# Minibinder variants against fibrillarin-like rRNA/tRNA 2'-O-methyltransferase

The target is fibrillarin-like rRNA/tRNA 2'-O-methyltransferase.

Target sequence: MSEVITVKQTNMENIYECEFNDGSFRLCTRNLVPNFNVYGERLIKYEGVEYREWNAFRSKLAGAILKGLKTNPIRKGTKVLYLGAASGTTISHVSDIIELNGKAYGVEFSPRVVRELLLVAQRRPNIFPLLADARFPQSYKSVVENVDVLYVDIAQPDQTDIAIYNAKFFLKVNGDMLLVIKARSIDVTKDPKEIYKTEVEKLENSNFETIQIINLDPYDKDHAIVLSKYKG

Starting binder sequence: GKYSKYLKKFGRKLVKKYGVSKKDAQQIVKLVASIFDDDPNIDIDDEDDLEDTNDEDTQLMLFLLKKQEQNIIDAR

All structures and effects on binding described here are computed predictions, not laboratory measurements.

## Step 1: I35Q

The starting binder is the reference until a variant improves on it. Its I35, in helix 2, packs against target V114, R115 and L131. I35Q likely disfavors complex formation and is set aside. The variant has no reliable bound structure, but a polar amide probably suits this largely nonpolar patch poorly.

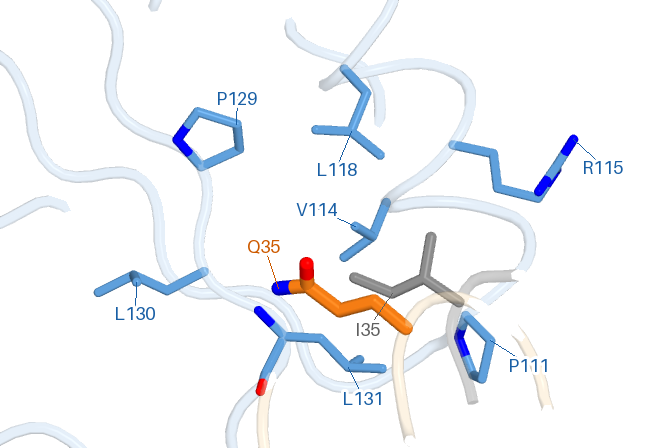
Binder mutation I35Q, old side chain gray and new orange, with target residues including V114, R115 and L131 in blue. Throughout, dashed lines are the polar contacts of just the one model drawn; the text goes by what most predictions agree on, which may be fewer bonds.

## Step 2: N71E

Binder N71, in helix 3, rests on target Y105, F128 and V143. The N71E variant is predicted to associate less readily than the reference, so N71 stays. Its placement is uncertain, though burying a charge among these hydrophobic side chains would plausibly be costly.

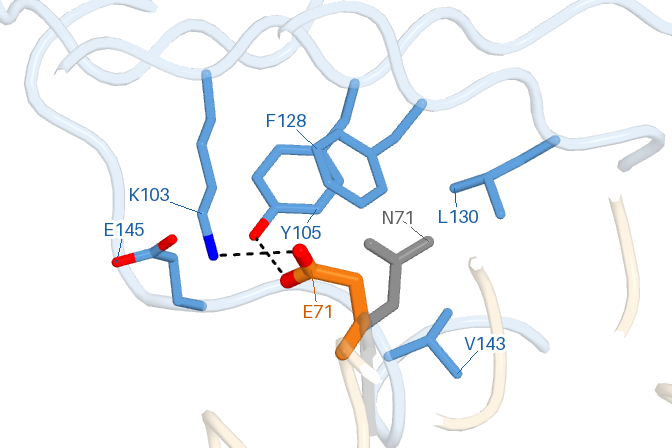
Binder mutation N71E with target Y105, F128 and V143.

## Step 3: I72S

Binder I72, in helix 3, contacts target V143. For the I72S variant, the computed strength of binding shrinks, and the mutation is dropped. No dependable complex emerges; serine may offer too little nonpolar surface or weaken the helix.

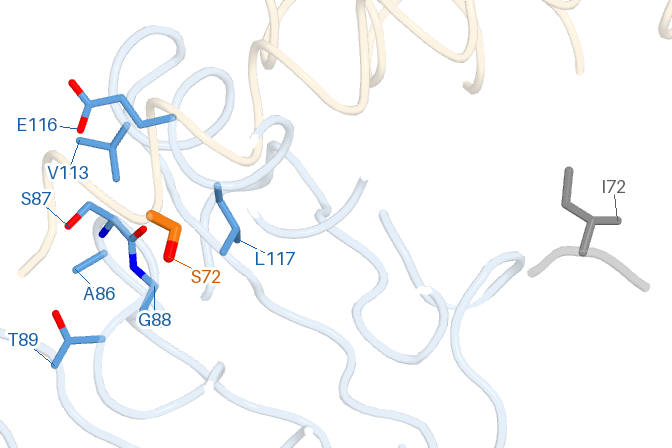
The I72S variant laid onto the reference pose, with target A86, S87, V113 and L117.

## Step 4: N71L

Leucine replaces binder N71 beside target Y105, F128 and V143. The result is parity in predicted affinity, and the reference stands. Leucine keeps those partners and adds target L130, while binder I72 loses its packing on target V143 and binder D74 is no longer close to the like-charged target E145. These changes may offset one another.

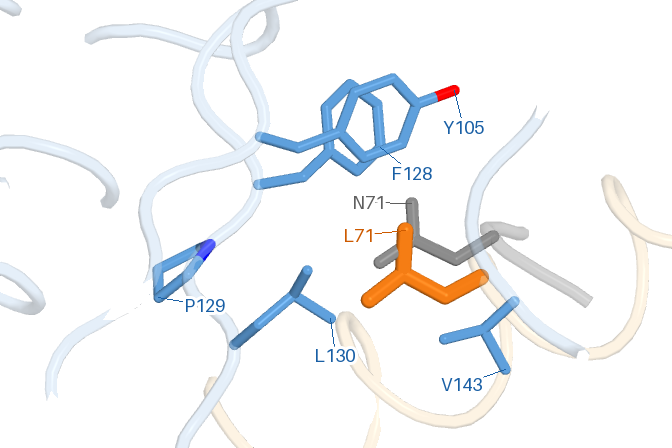
Binder mutation N71L with target Y105, F128, L130 and V143.

## Step 5: L60I/L64R/K67R

In helix 3, binder L60 touches target L118, L119 and Q122, and binder L64 also touches L118. Binder K67 lies against target F128 and hydrogen-bonds to the backbone of P125 and I127. Carrying L60I/L64R/K67R, the binder is expected to bind worse than the reference, so none is kept. The bound geometry is unclear. A charge beside target L118 could be unfavorable, but any of the mutations may be responsible.

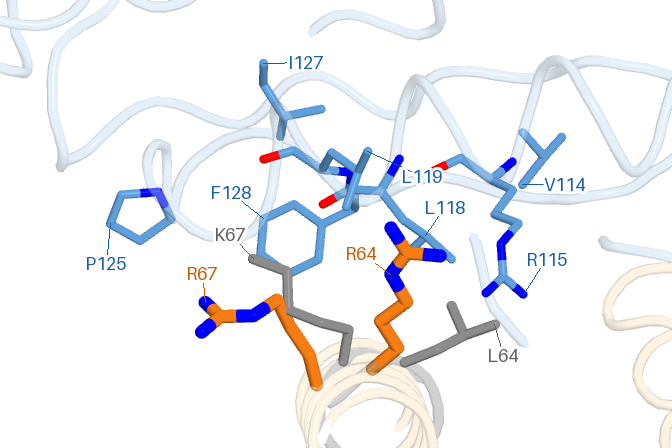
Binder mutations L64R/K67R laid onto the reference pose, with target L118, P125, I127 and F128.

## Step 6: I72V

Valine shortens binder I72, which contacts target V143. I72V likely favors complex formation and joins the reference. Valine only grazes target S142 and V143, while binder K67 gains packing against target P129. Given the serine result, this position may prefer a compact side chain that is still nonpolar.

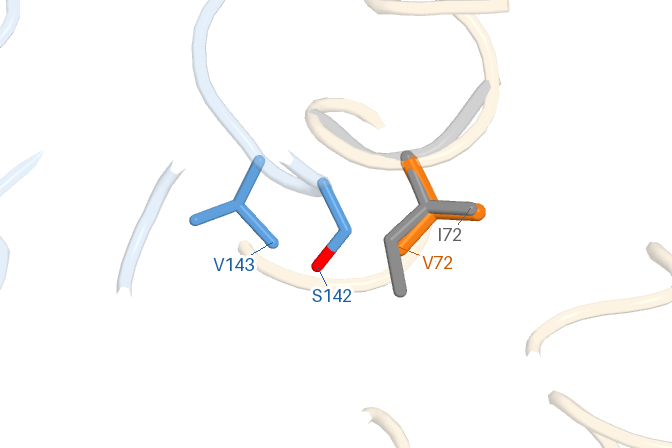
Binder mutation I72V with target S142 and V143.

## Step 7: I35W

Tryptophan replaces binder I35 against target V114, R115 and L131. This variant is predicted to associate far less readily than the reference and is discarded. It cannot be placed with confidence. Together with I35Q, this suggests that the site selects for size and shape as well as hydrophobicity.

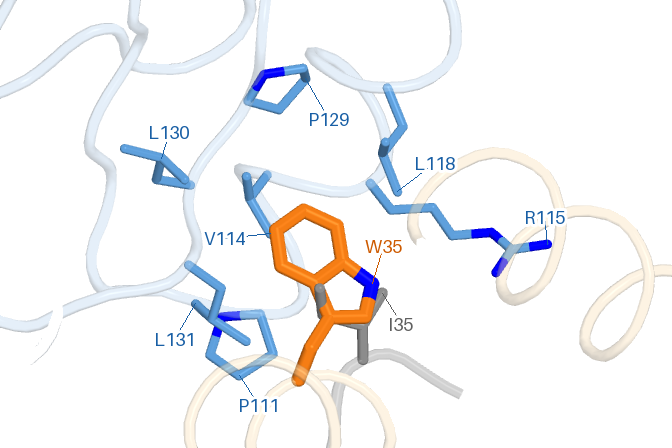
Binder mutation I35W with target V114, R115 and L131.

## Step 8: S34I/L64S/N71A

Binder S34, in helix 2, brushes target P111 and L131, and binder L64 contacts target L118. Binder N71 now hydrogen-bonds to target K103 besides resting on Y105, F128 and V143. For the S34I/L64S/N71A variant, the modelled strength of binding grows greatly, making it the reference.

Binder I34 packs against target P111 and L131, binder S64 still meets target L118, and binder A71 retains only target V143. Binder F36 also gains contact with target L118. Added nonpolar burial at position 34 and reduced crowding at 71 are both plausible causes, but this step cannot apportion credit.

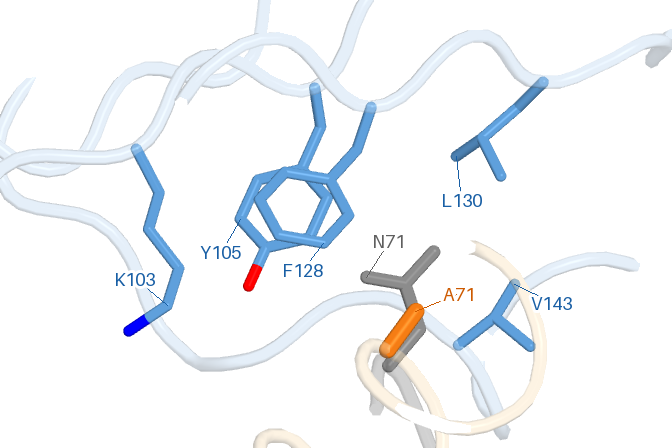
Binder mutation N71A with target K103, Y105, F128 and V143.

## Step 9: D24Y/I35M/F36Y

In helix 2, binder D24 skims target S142, binder I35 contacts target V114, R115 and L131, and binder F36 lies on target R115 and L118. D24Y/I35M/F36Y brings a large loss in predicted affinity and is not retained. Without a trustworthy pose the cause stays open, although disturbed packing around target R115 would fit the other position 35 results.

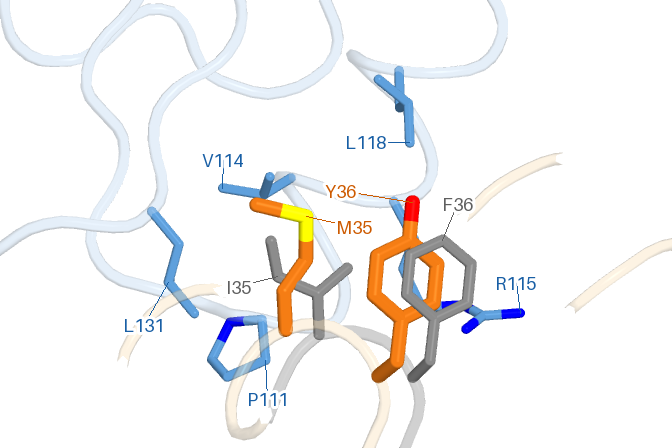
Binder mutations I35M/F36Y with target V114, R115, L118 and L131.

## Step 10: A75P

Binder A75, near the end of helix 3, sits against target V143 and V144. Carrying A75P, the binder is expected to bind far worse than the reference, so alanine stays. No well-defined complex results. Proline lacks a backbone amide hydrogen and may distort the last helical turn.

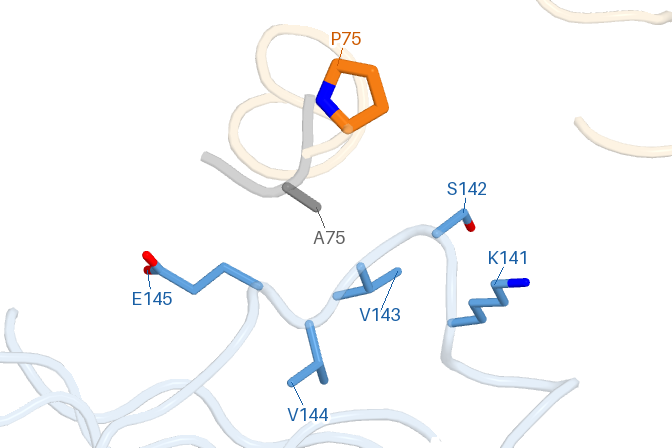
Binder mutation A75P with target S142, V143 and V144.

## Step 11: I34S/I35V/A75N

Binder I34 contacts target P111 and L131, binder I35 contacts target V114, R115 and L131, and binder A75 contacts target V143 and V144. I34S/I35V/A75N likely disfavors complex formation strongly, and the reference is unchanged.

Binder S34 scarcely reaches its partners, whereas V35 keeps its own and adds a backbone hydrogen bond to target R115. Binder N75 trades packing for hydrogen bonds to the backbone of target K141 and S142. Elsewhere, binder Q27 reaches target S139, binder Q68 bonds to the backbone of target P129, and binder L31 leaves target L131. The new polar contacts apparently fail to repay the lost packing, though no mutation's effect is isolated.

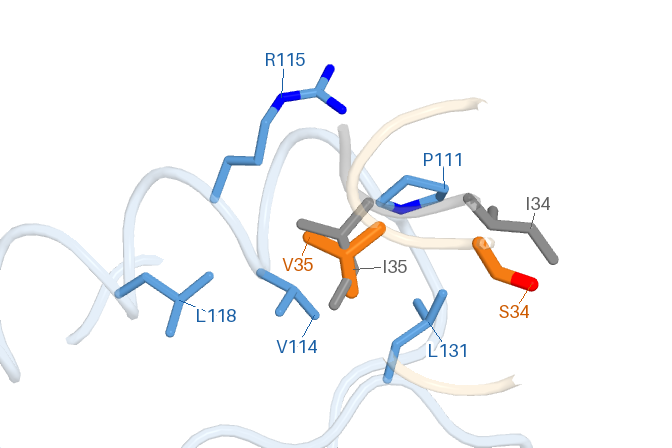
Binder mutations I34S/I35V with target P111, V114, R115 and L131.

## Step 12: F63S

Binder F63, in helix 3, covers target L118, A121 and Q122. The F63S variant is predicted to associate far less readily than the reference and is dropped. Serine makes only glancing contact with target Q122. Binder K67 gains packing on target A121 and hydrogen bonds to the backbone of A121 and R124, but these seem a poor substitute for the ring's broad nonpolar face.

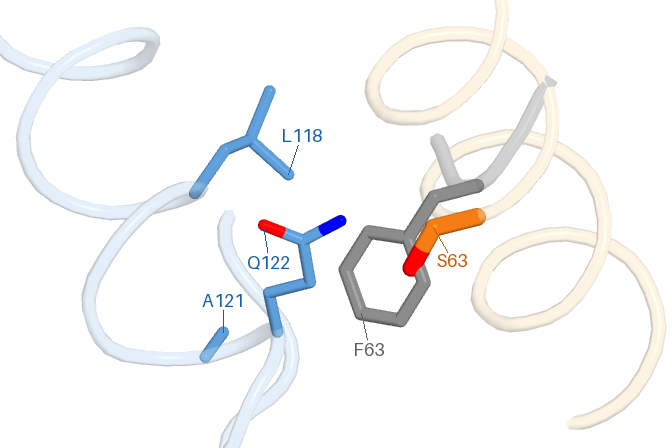
Binder mutation F63S with target L118, A121 and Q122.

## Step 13: A75S

Serine adds a hydroxyl to binder A75, beside target V143 and V144. For this variant, the computed strength of binding shrinks, and A75 remains. Serine keeps target V143 and hydrogen-bonds to the backbone of S142, but loses V144. The bond probably does not compensate for lost packing and for stripping water from the hydroxyl.

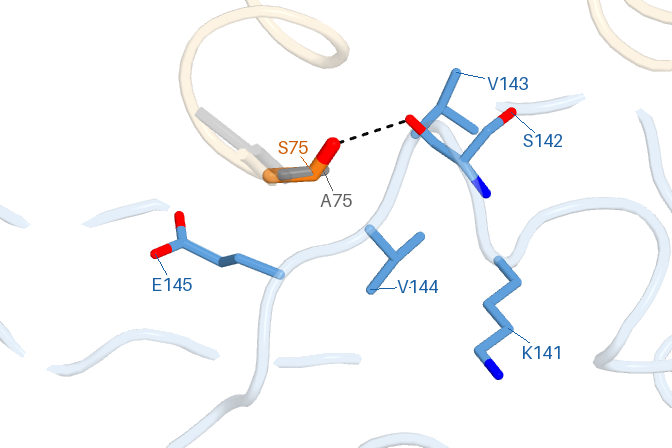
Binder mutation A75S with target S142, V143 and V144.

## Step 14: A71I

Binder A71 touches only target V143. A71I gives a large loss in predicted affinity and is set aside. Isoleucine instead reaches target Y105, F128, L130 and V144, and binder D24 gains a hydrogen bond to target S142, so the contacts alone do not explain the loss. Since leucine matches asparagine in the starting binder, the difficulty may be isoleucine's branching next to the backbone as well as its bulk.

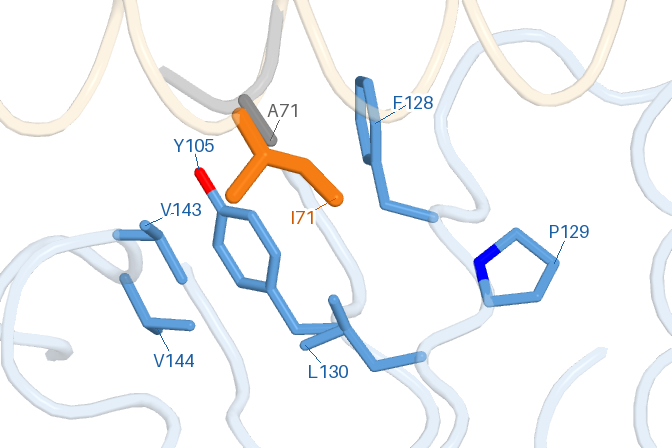
Binder mutation A71I with target Y105, F128, L130 and V144.

## Step 15: L31N

Binder L31, in helix 2, leans on target L131. Carrying L31N, the binder is expected to bind better than the reference and takes its place. Asparagine preserves the packing and adds a hydrogen bond to the backbone of target L131. Unlike serine at binder position 75, it gains a bond without giving up a partner, which may explain the benefit.

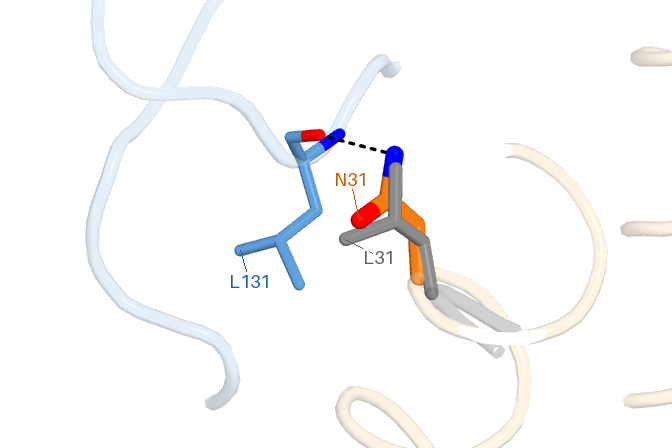
Binder mutation L31N with target L131.

## Step 16: N31E

Binder N31 both packs against target L131 and bonds to its backbone. N31E likely disfavors complex formation, so asparagine stays. Glutamate retains the packing but loses the hydrogen bond, perhaps because its longer, charged side chain has no donor group.

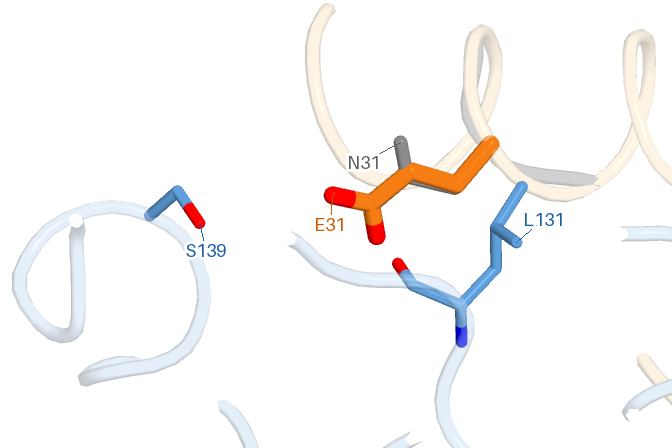
Binder mutation N31E with target L131 and S139.

## Step 17: L50G

Binder L50 lies in a loop and makes no persistent contact with the target. The L50G variant is predicted to associate more readily than the reference and replaces it. Glycine makes no lasting contact either, so the interface does not explain the gain; greater backbone freedom in the loop is one possibility.

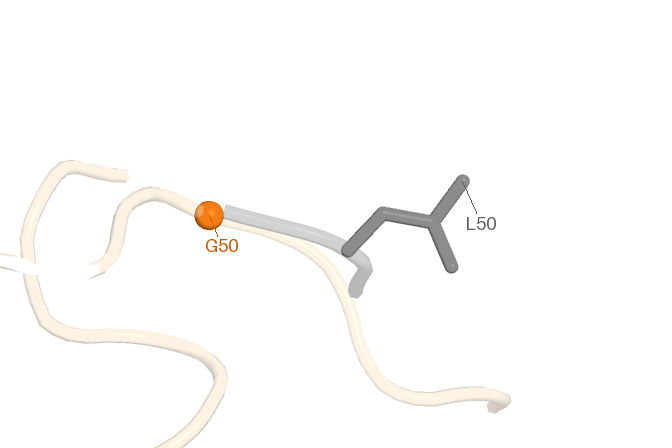
Binder mutation L50G, with the previous binder laid onto the new pose and no target residue close enough to draw.

## What the predictions favor

The best design carries L31N/S34I/L50G/L64S/N71A/I72V. It is predicted to bind far better than the starting binder, with a confidently modelled interface.

Final binder sequence: GKYSKYLKKFGRKLVKKYGVSKKDAQQIVKNVAIIFDDDPNIDIDDEDDGEDTNDEDTQLMLFSLKKQEQAVIDAR

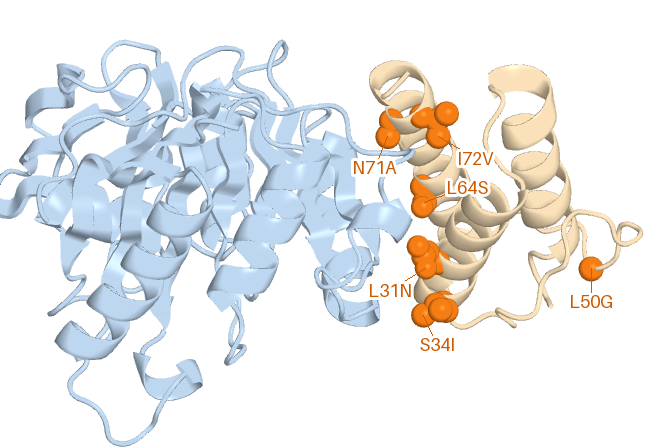
The final complex, with the target pale blue, the binder pale orange and side chains that differ from the start as orange spheres.

The predictions favor closely fitted nonpolar side chains on binder helices 2 and 3. Aliphatic I34 and I35 and aromatic F36 of the binder cover target P111, V114, R115, L118 and L131. Binder L60 and the ring of F63 meet the target helix from L118 to Q122. Near target V143, small residues fare best: alanine at binder positions 71 and 75, and valine at 72. Binder S64 is supported only in combination, and G50 lies outside the interface.

Polar groups appear most useful where they supplement packing, as the amide of binder N31 does at target L131. Binder K67 and Q68 also bond to the target backbone, while binder D57 and D74 form salt bridges with target R115 and K103, respectively, although none of these last four binder positions is varied alone.

The predictions argue against glutamine or tryptophan at binder position 35, glutamate at 31 or 71, isoleucine at 71, proline at 75, and serine at 63, 72 or 75.